The chemical problem at this site was how to cover a mixed surface: a helix rich in nonpolar side chains, bordered by prolines, serines and charged residues. Burying nonpolar groups is generally favorable, whereas polar groups need partners to replace the water they lose. The target was a phosphomevalonate dehydratase small subunit-like domain-containing protein, and the binder was a three-helix miniprotein of 78 residues.

Target sequence: MRGPDRTGTFHLAGSAQGPALVLSQALSFWGGIDVETGDIIDHSHPNLGGNIAGKILVMPSGRGSSSSSSVLAEAIRRGTAPAGIILERPDPILAVGAIVAEFLYEISMPLVVCEISGIVSGDRIAIDLGEDAQAMVSKI

Starting binder: MKTIYEVFKEAFKIVNKRFGLDKDPEYGSKEELRKQIDEAFEAFYSEVKNLSKDKDYSEEFLKNLDEEYKEFKKSREQ

A model of the two together, with the target as the first chain:
């Protein structure tokens, strides 16, 4: 084991892998993301100009905008959402968005709550289902 | 007339506010949080049906959506 092997709790279960994009502060999907492209467009965010599509997005928390659920669900529908999201703190708004997208569009984007320290942007990260529905997060 | 996606967006807003999801959330146990999320999802579907009553959606469309919801709930229980 090297790097960030850990276990966590699923908000929405599933498997995914991809390059990590680690954000130093929370990003609101409402107003912070262009759903057509996956670009980060919040001019106040240090990761302005980055792109979330296909990444394992890692951040401390989401921002608590009630509209972020719909933006996430739309990004999932359009194929511009992350491959998976890892949060340090729970985010029910993003969780509801991901569950609704699975219901409406049959696309599962895993959403995990766990420790995020030690994950560096560019790491290739896998999210997998473990025993007892635990989330397994590993560097691959 | 609202599109179905506008109905979804409105349903999200109603539900997230009803459950206080857009405020400084305080969570007890992981199990309590999971139940809150599950309840919010079920309420989302109820609000979609509620908001759809006043629109020009076909009865067939609404029936198909209800059948999809029932199948989705069964898949989550497995």
């Amino acid at each position: 084991m090297r790097g960030p092997d850990r276990t966590g709790t699923f908000h929405l279960a599933g498997s995914a892998q991809g390059p990590a994009l680690v954000l130093s502060q929370a990003l609101s999907f409402w107003g912070g993301i262009d759903v057509e492209t996956g670009d980060i467009i919040d001019h106040s965010h240090p990761n302005l100009g980055g792109n979330i599509a296909g990444k394992i997005l890692v951040m401390p928390s989401g921002r608590g905008s009630s509209s972020s659920s719909s933006v996430l669900a739309e990004a999932i529908r359009r194929g511009t959402a992350p491959a998976g999201i890892i949060l340090e703190r729970p985010d029910p708004i993003l969780a509801v968005g991901a569950i609704v997208a699975e219901f409406l569009y049959e696309i599962s984007m895993p959403l995990v709550v766990c420790e995020i320290s030690g994950i560096v942007s560019g790491d290739r990260i896998a999210i997998d289902l473990g025993e007892d529905a635990q989330a397994m997060v590993s560097k691959i | 007339m609202k599109t179905i996606y506008e109905v979804f967006k409105e349903a999200f807003k109603i539900v997230n506010k009803r459950f206080g999801l857009d405020k400084d959330p305080e969570y007890g146990s992981k199990e309590e949080l999971r139940k809150q999320i599950d309840e919010a999802f079920e309420a989302f579907y109820s609000e979609v049906k509620n908001l759809s009553k006043d629109k020009d959606y076909s009865e067939e469309f609404l029936k198909n959506l209800d059948e999809e919801y029932k199948e989705f709930k069964k898949s989550r229980e497995q």

All structures and binding effects described here were computed, not measured. Each variant was compared with the baseline, meaning the best design up to that point. Residues belong to the binder unless identified as the target's.

## Variant 1: F8E+D22N+F72T

As a result of F8E+D22N+F72T, much of the predicted affinity was lost. In the baseline, F8 touched target L104, D22 touched target S66, and F72 covered target I99, E102 and F103. The variant could not be placed reliably on the target. Trading aromatic rings for polar groups probably cost nonpolar packing, although no single mutation could be blamed.

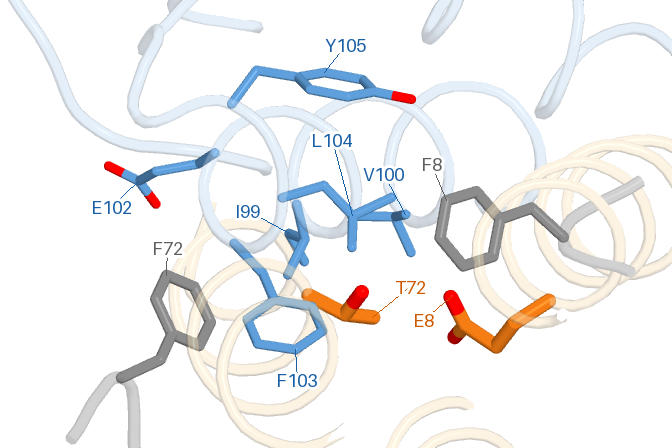
F72T and F8E laid onto the baseline pose beside target I99, E102, F103 and L104, with old side chains gray, new ones orange and target residues blue. The close-ups each come from a single predicted structure, whose polar contacts are dashed; only those that persist from model to model count as bonds in the text.

## Variant 2: K30E+I37T

Relative to the baseline, K30E+I37T made a poorer predicted binder. E30 kept the hydrogen bond that K30 had made to target T9. Further along helix 2, I37 had rested against target P92 and A95, whereas T37 reached only the alanine. A smaller, more polar residue plausibly suited this patch less well, but the charge reversal may also have mattered.

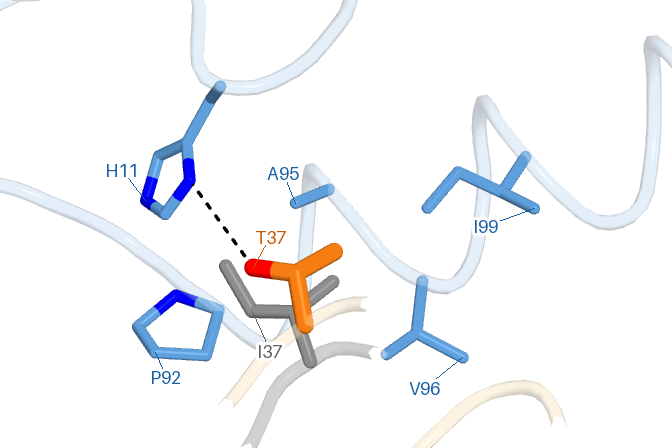
I37T beside target P92 and A95.

## Variant 3: F8I

Once F8I was made, the modelled interaction stayed about as strong as before. Isoleucine met target L104 just as phenylalanine had, suggesting that a ring was not essential here. Y5 lost contact with target Y105, and K9 with target S70, at no evident cost. The mutation was not kept.

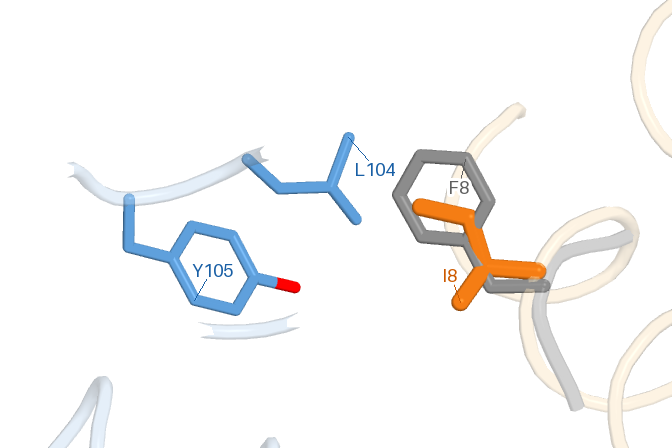
F8I beside target L104 and Y105.

## Variant 4: F12L+Q36H

The F12L+Q36H mutations left predicted affinity essentially unchanged. F12 had spanned target S69, S70, A73, V96, G97 and V100, of which leucine retained S69, S70 and V100. Position 36 made no lasting contact in either form. F44 newly reached target F103, perhaps offsetting the smaller footprint. Neither mutation was carried forward.

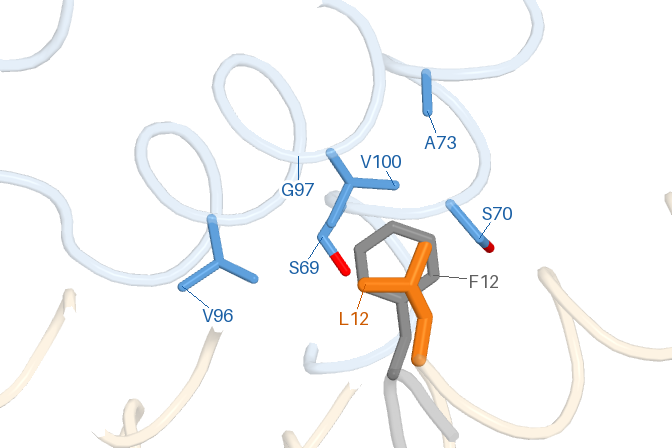
F12L among target S69, S70, A73, V96, G97 and V100.

## Variant 5: F8L

The F8L variant showed poorer predicted binding. Leucine still touched target L104, while Y5 lost target Y105. Both things had also been true of the tolerated F8I, so the contacts did not explain the difference. Even isomeric side chains need not be interchangeable.

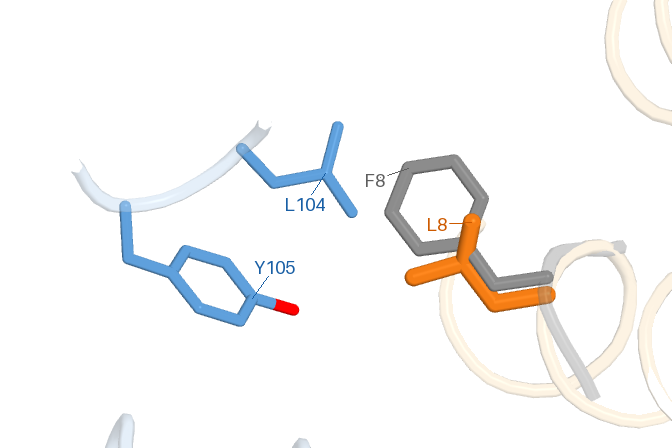
F8L beside target L104 and Y105.

## Variant 6: Y5P

As a result of Y5P, computed affinity fell. Tyrosine had lain against target R77 and Y105, but proline made no persistent contact, and K9 also lost target S70. Proline lacks both tyrosine's reach and a backbone amide hydrogen, so the cause could have been lost packing, a disturbed helix 1, or both.

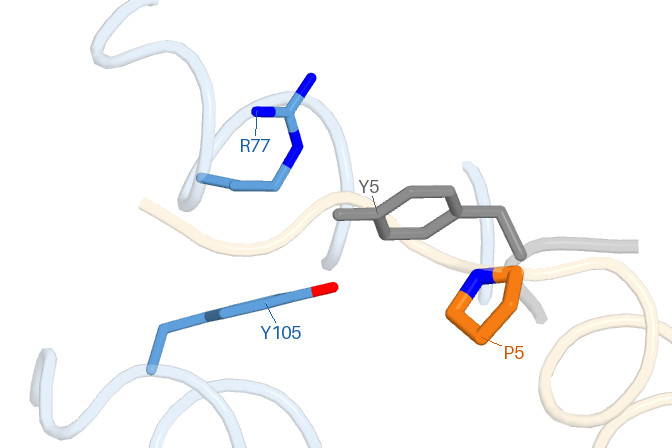
Y5P with target R77 and Y105.

## Variant 7: F8L+K9L+E68D

Compared with the baseline, F8L+K9L+E68D gave a far poorer predicted binder. F8 had touched target L104, K9 had touched target S70, and E68 had only grazed target F103. No dependable bound arrangement emerged for the variant. F8L had been unfavorable alone, and the larger loss suggested a further cost from one or both of its companions.

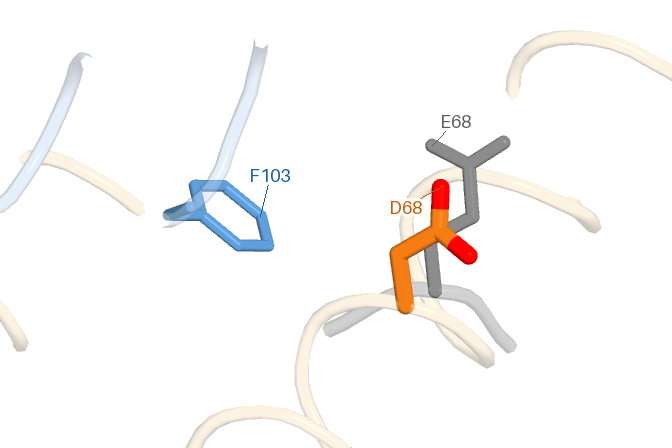
E68D with target F103.

## Variant 8: R34M+E71K+S75K

Once R34M+E71K+S75K was introduced, the predicted interaction was strengthened. None of the original residues had held a steady target contact. M34 now lay against target H11, and K75 on helix 3 formed a salt bridge with target E102, while K71 remained without a target partner. Y5 lost target Y105.

Methionine's flexible, nonpolar chain can fit against a histidine ring, and lysine complements a carboxylate, so either new contact could have contributed. All three mutations entered the baseline.

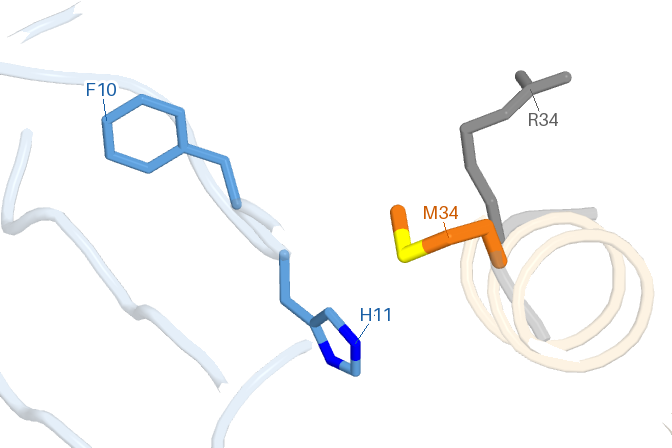
R34M beside target F10 and H11.

## Variant 9: N16Y+R76W

The N16Y+R76W mutations severely compromised predicted affinity. N16 had hydrogen-bonded to target S69 and the backbone of target S66, and R76 had leaned on target I99. Neither aromatic replacement held a contact, and the binder adopted a different pose. Tyrosine may have been too large for asparagine's polar niche, but its effect was not separated from that of tryptophan.

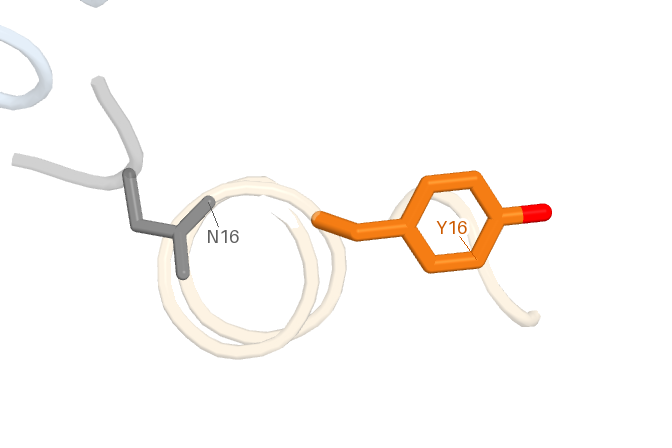
N16Y with the old binder laid onto the new pose, and no target residue near enough to draw.

## Variant 10: K30E+M34R+I37T

The K30E+M34R+I37T variant showed much poorer computed binding. E30 preserved the hydrogen bond to target T9, and T37 kept target A95 while exchanging target P92 for I99. Restoring R34 removed the contact with target H11. The drop exceeded that for K30E+I37T, hinting that M34 was useful, although the baselines differed.

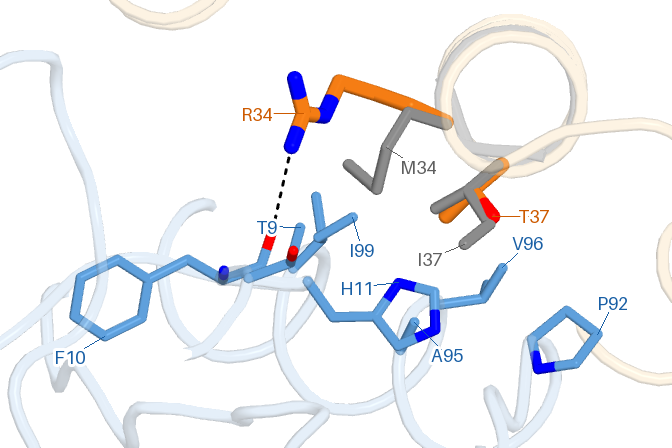
I37T and M34R with target H11, P92, A95 and I99.

## Variant 11: Y69F

With Y69F, predicted affinity was neither appreciably gained nor lost. Either ring sat against target F103, so the hydroxyl appeared dispensable. Elsewhere, Y5 regained target Y105 and Y27 lost target P90. The baseline retained tyrosine.

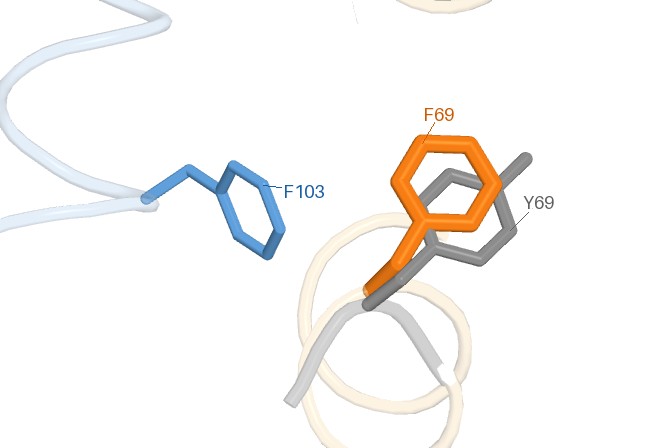
Y69F beside target F103.

## Variant 12: K9T

Relative to the baseline, K9T made a roughly equivalent binder in the predictions. Lysine had rested on target S70, which the shorter threonine only brushed. That contact from helix 1 apparently contributed little, and the mutation was not kept.

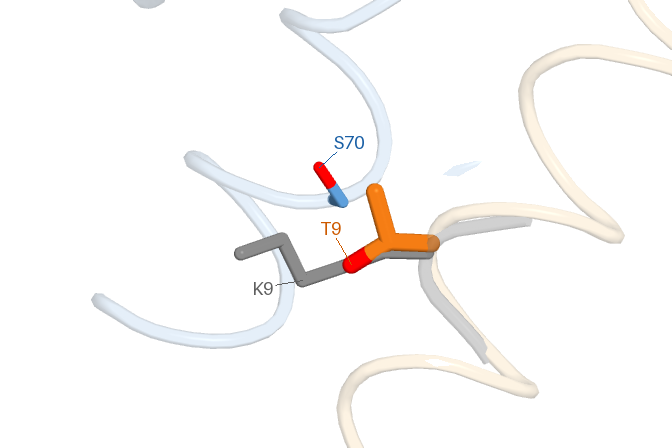
K9T beside target S70.

## Variant 13: E68Q

Once E68Q was made, the modelled interaction grew stronger. E68 on helix 3 had placed a negative charge close to target E106. Glutamine instead hydrogen-bonded to that glutamate and to the backbone of target F103, fitting against both residues. L33 also gained target P92 and F44 gained target F103 and L104, while F41 lost target V100.

An amide is about the size of a carboxylate, but it is neutral and can donate hydrogen bonds. The swap therefore probably turned a repulsion into an attraction. Q68 joined the baseline.

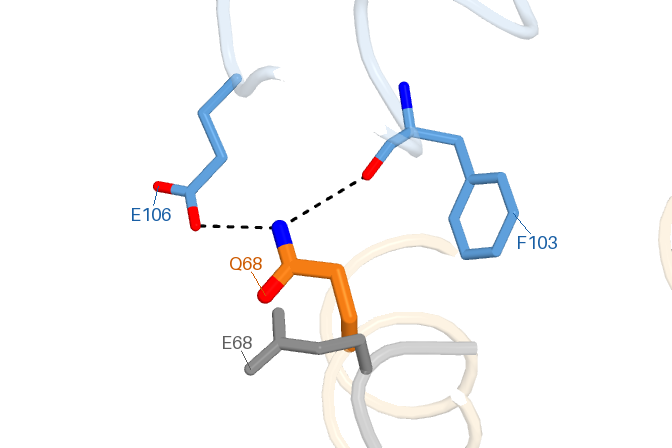
E68Q beside target F103 and E106.

## Variant 14: K30F+Q68R

The K30F+Q68R mutations boosted predicted affinity. K30 had touched only target T9, whereas F30 spread across target T9, F10, H11 and P90. R68 gave up glutamine's hydrogen bonds but lay along target F103 and L104, bonding to the latter's backbone. F8 gained target Y105, N16 gained target I93, and L33 lost target H11.

A broad ring plausibly covered the target's strand better than lysine, while arginine offered a long chain ending in hydrogen-bond donors. Their contributions were not separated, and both were carried forward.

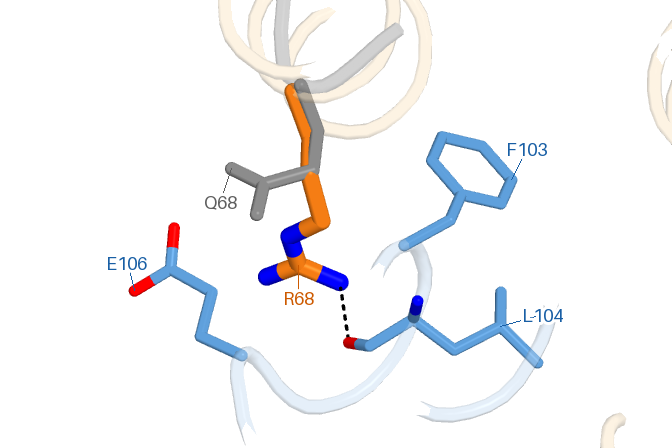
Q68R with target F103, L104 and E106.

## Variant 15: I37W

The I37W variant showed far weaker predicted binding. Isoleucine had fitted against target P92 and A95, but with tryptophan no reliable complex was obtained. The bulky indole probably could not be accommodated between helix 2 and the target's helix.

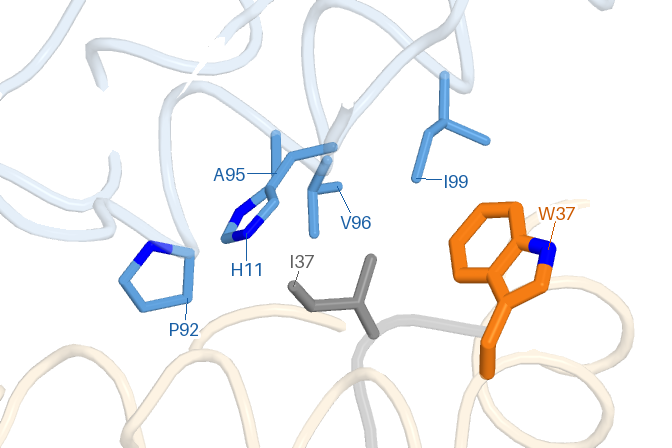
I37W with target P92, A95, V96 and I99.

## Variant 16: F12L+R68P+K75L

As a result of F12L+R68P+K75L, computed affinity dropped sharply. L12 lost target A73, V96 and G97. P68 lost the hydrogen bond to target L104 and scarcely reached target F103. The salt bridge from position 75 to target E102 disappeared, as did one that K71 had by then formed with target E106. F44 also lost target L104, and new contacts from K9, F41 and F61 did not compensate.

Since F12L had been tolerated alongside Q36H, the likelier causes lay in helix 3, where proline could also have strained the backbone.

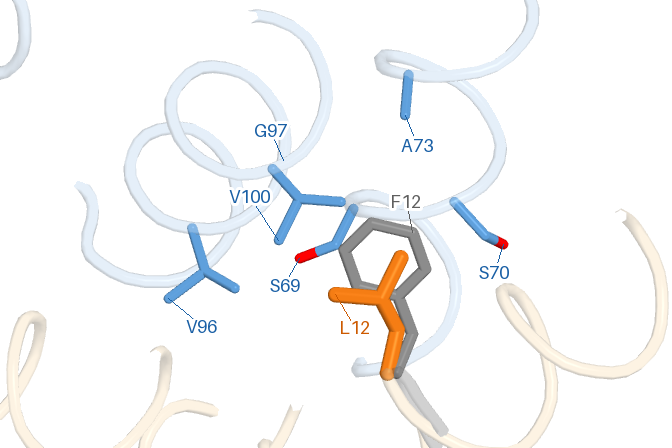
F12L among target S69, S70, A73, V96, G97 and V100.

## Variant 17: F12L+F44E

Against the baseline, F12L+F44E made a much poorer predicted binder. F12 had bridged the target helices bearing S70 and V100, and F44 had covered target V100 and L104. The variant's placement was too uncertain to assign contacts. A carboxylate facing nonpolar side chains was the likely problem, although F12L may have compounded it.

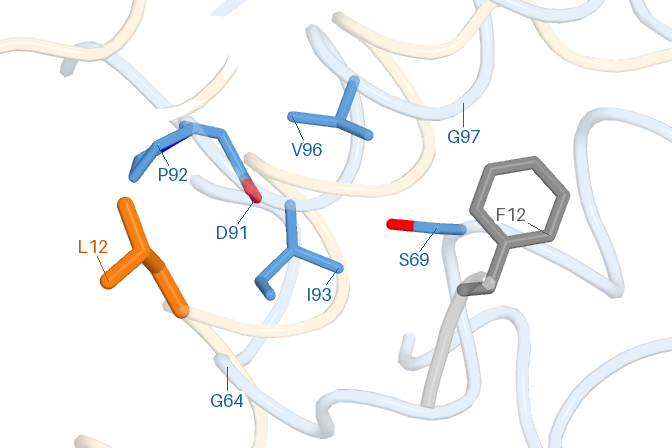
F12L laid onto the baseline pose near target S69, I93, V96 and G97.

## Variant 18: Y5Q

Once Y5Q was made, the predicted interaction was preserved at about its baseline strength. Glutamine kept the contact with target R77 and added a hydrogen bond to target Y105, while R76 lost target I99. Position 5 thus seemed able to use a polar chain in place of a ring. The baseline was unchanged.

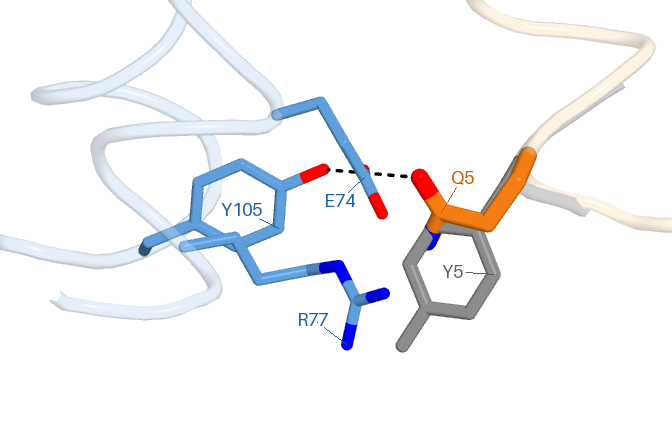
Y5Q beside target E74, R77 and Y105.

## Variant 19: F72V

The F72V mutation compromised predicted affinity. Valine still touched target E102 and F103 but no longer reached target I99. N16 and L21 also lost target I93, although L21 gained target V96. The shorter side chain probably left part of the nonpolar surface uncovered, and F72 was retained.

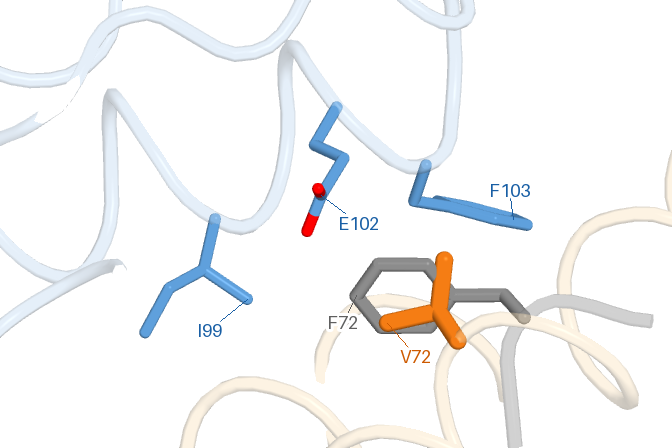
F72V beside target I99, E102 and F103.

## What the predictions favored

The best design was variant 14, which carried K30F+R34M+E68R+E71K+S75K. It was predicted to bind far better than the starting design, with a confidently modelled interface.

Final binder: MKTIYEVFKEAFKIVNKRFGLDKDPEYGSFEELMKQIDEAFEAFYSEVKNLSKDKDYSEEFLKNLDERYKKFKKKREQ

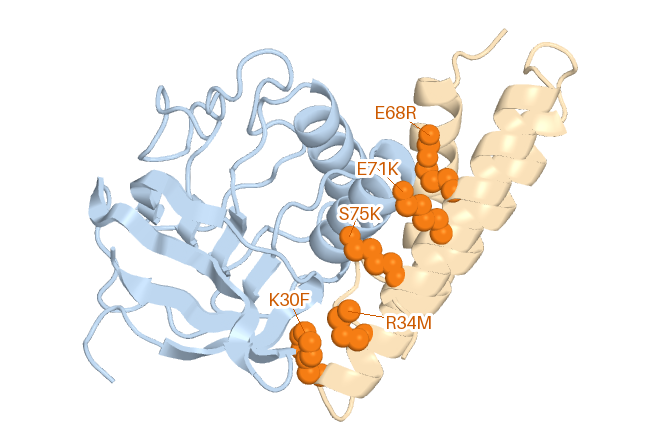
The final complex, with the target pale blue, the binder pale orange and side chains that differ from the start as orange spheres.

The predictions favored a nonpolar core along the target helix running from P92 to Y105. Binder F12, I37, F41, F44 and F72 supplied much of it, with Y45, L65 and Y69 gathered around target F103. Size appeared to matter: phenylalanine did better than valine at position 72, but isoleucine did far better than tryptophan at 37. Aromatic F30 and flexible M34 extended the packing to the strand around target H11, although each arrived with other mutations.

At the edges, the favored designs matched the target's polar groups. The small amide of N16 bonded to target S66 and S69, and lysines 71 and 75 paired with target E106 and E102, respectively. Position 68 was best served by a hydrogen-bond donor without negative charge, either glutamine or, alongside F30, arginine. Y5Q, F8I, K9T and Y69F were tolerated without gain.

The predictions argued against leucine at position 8 and proline at 5. With less certainty, because the mutations came in combinations, they also disfavored glutamate at 8 or 44, threonine at 37 or 72, proline at 68, and large aromatics at 16 and 76.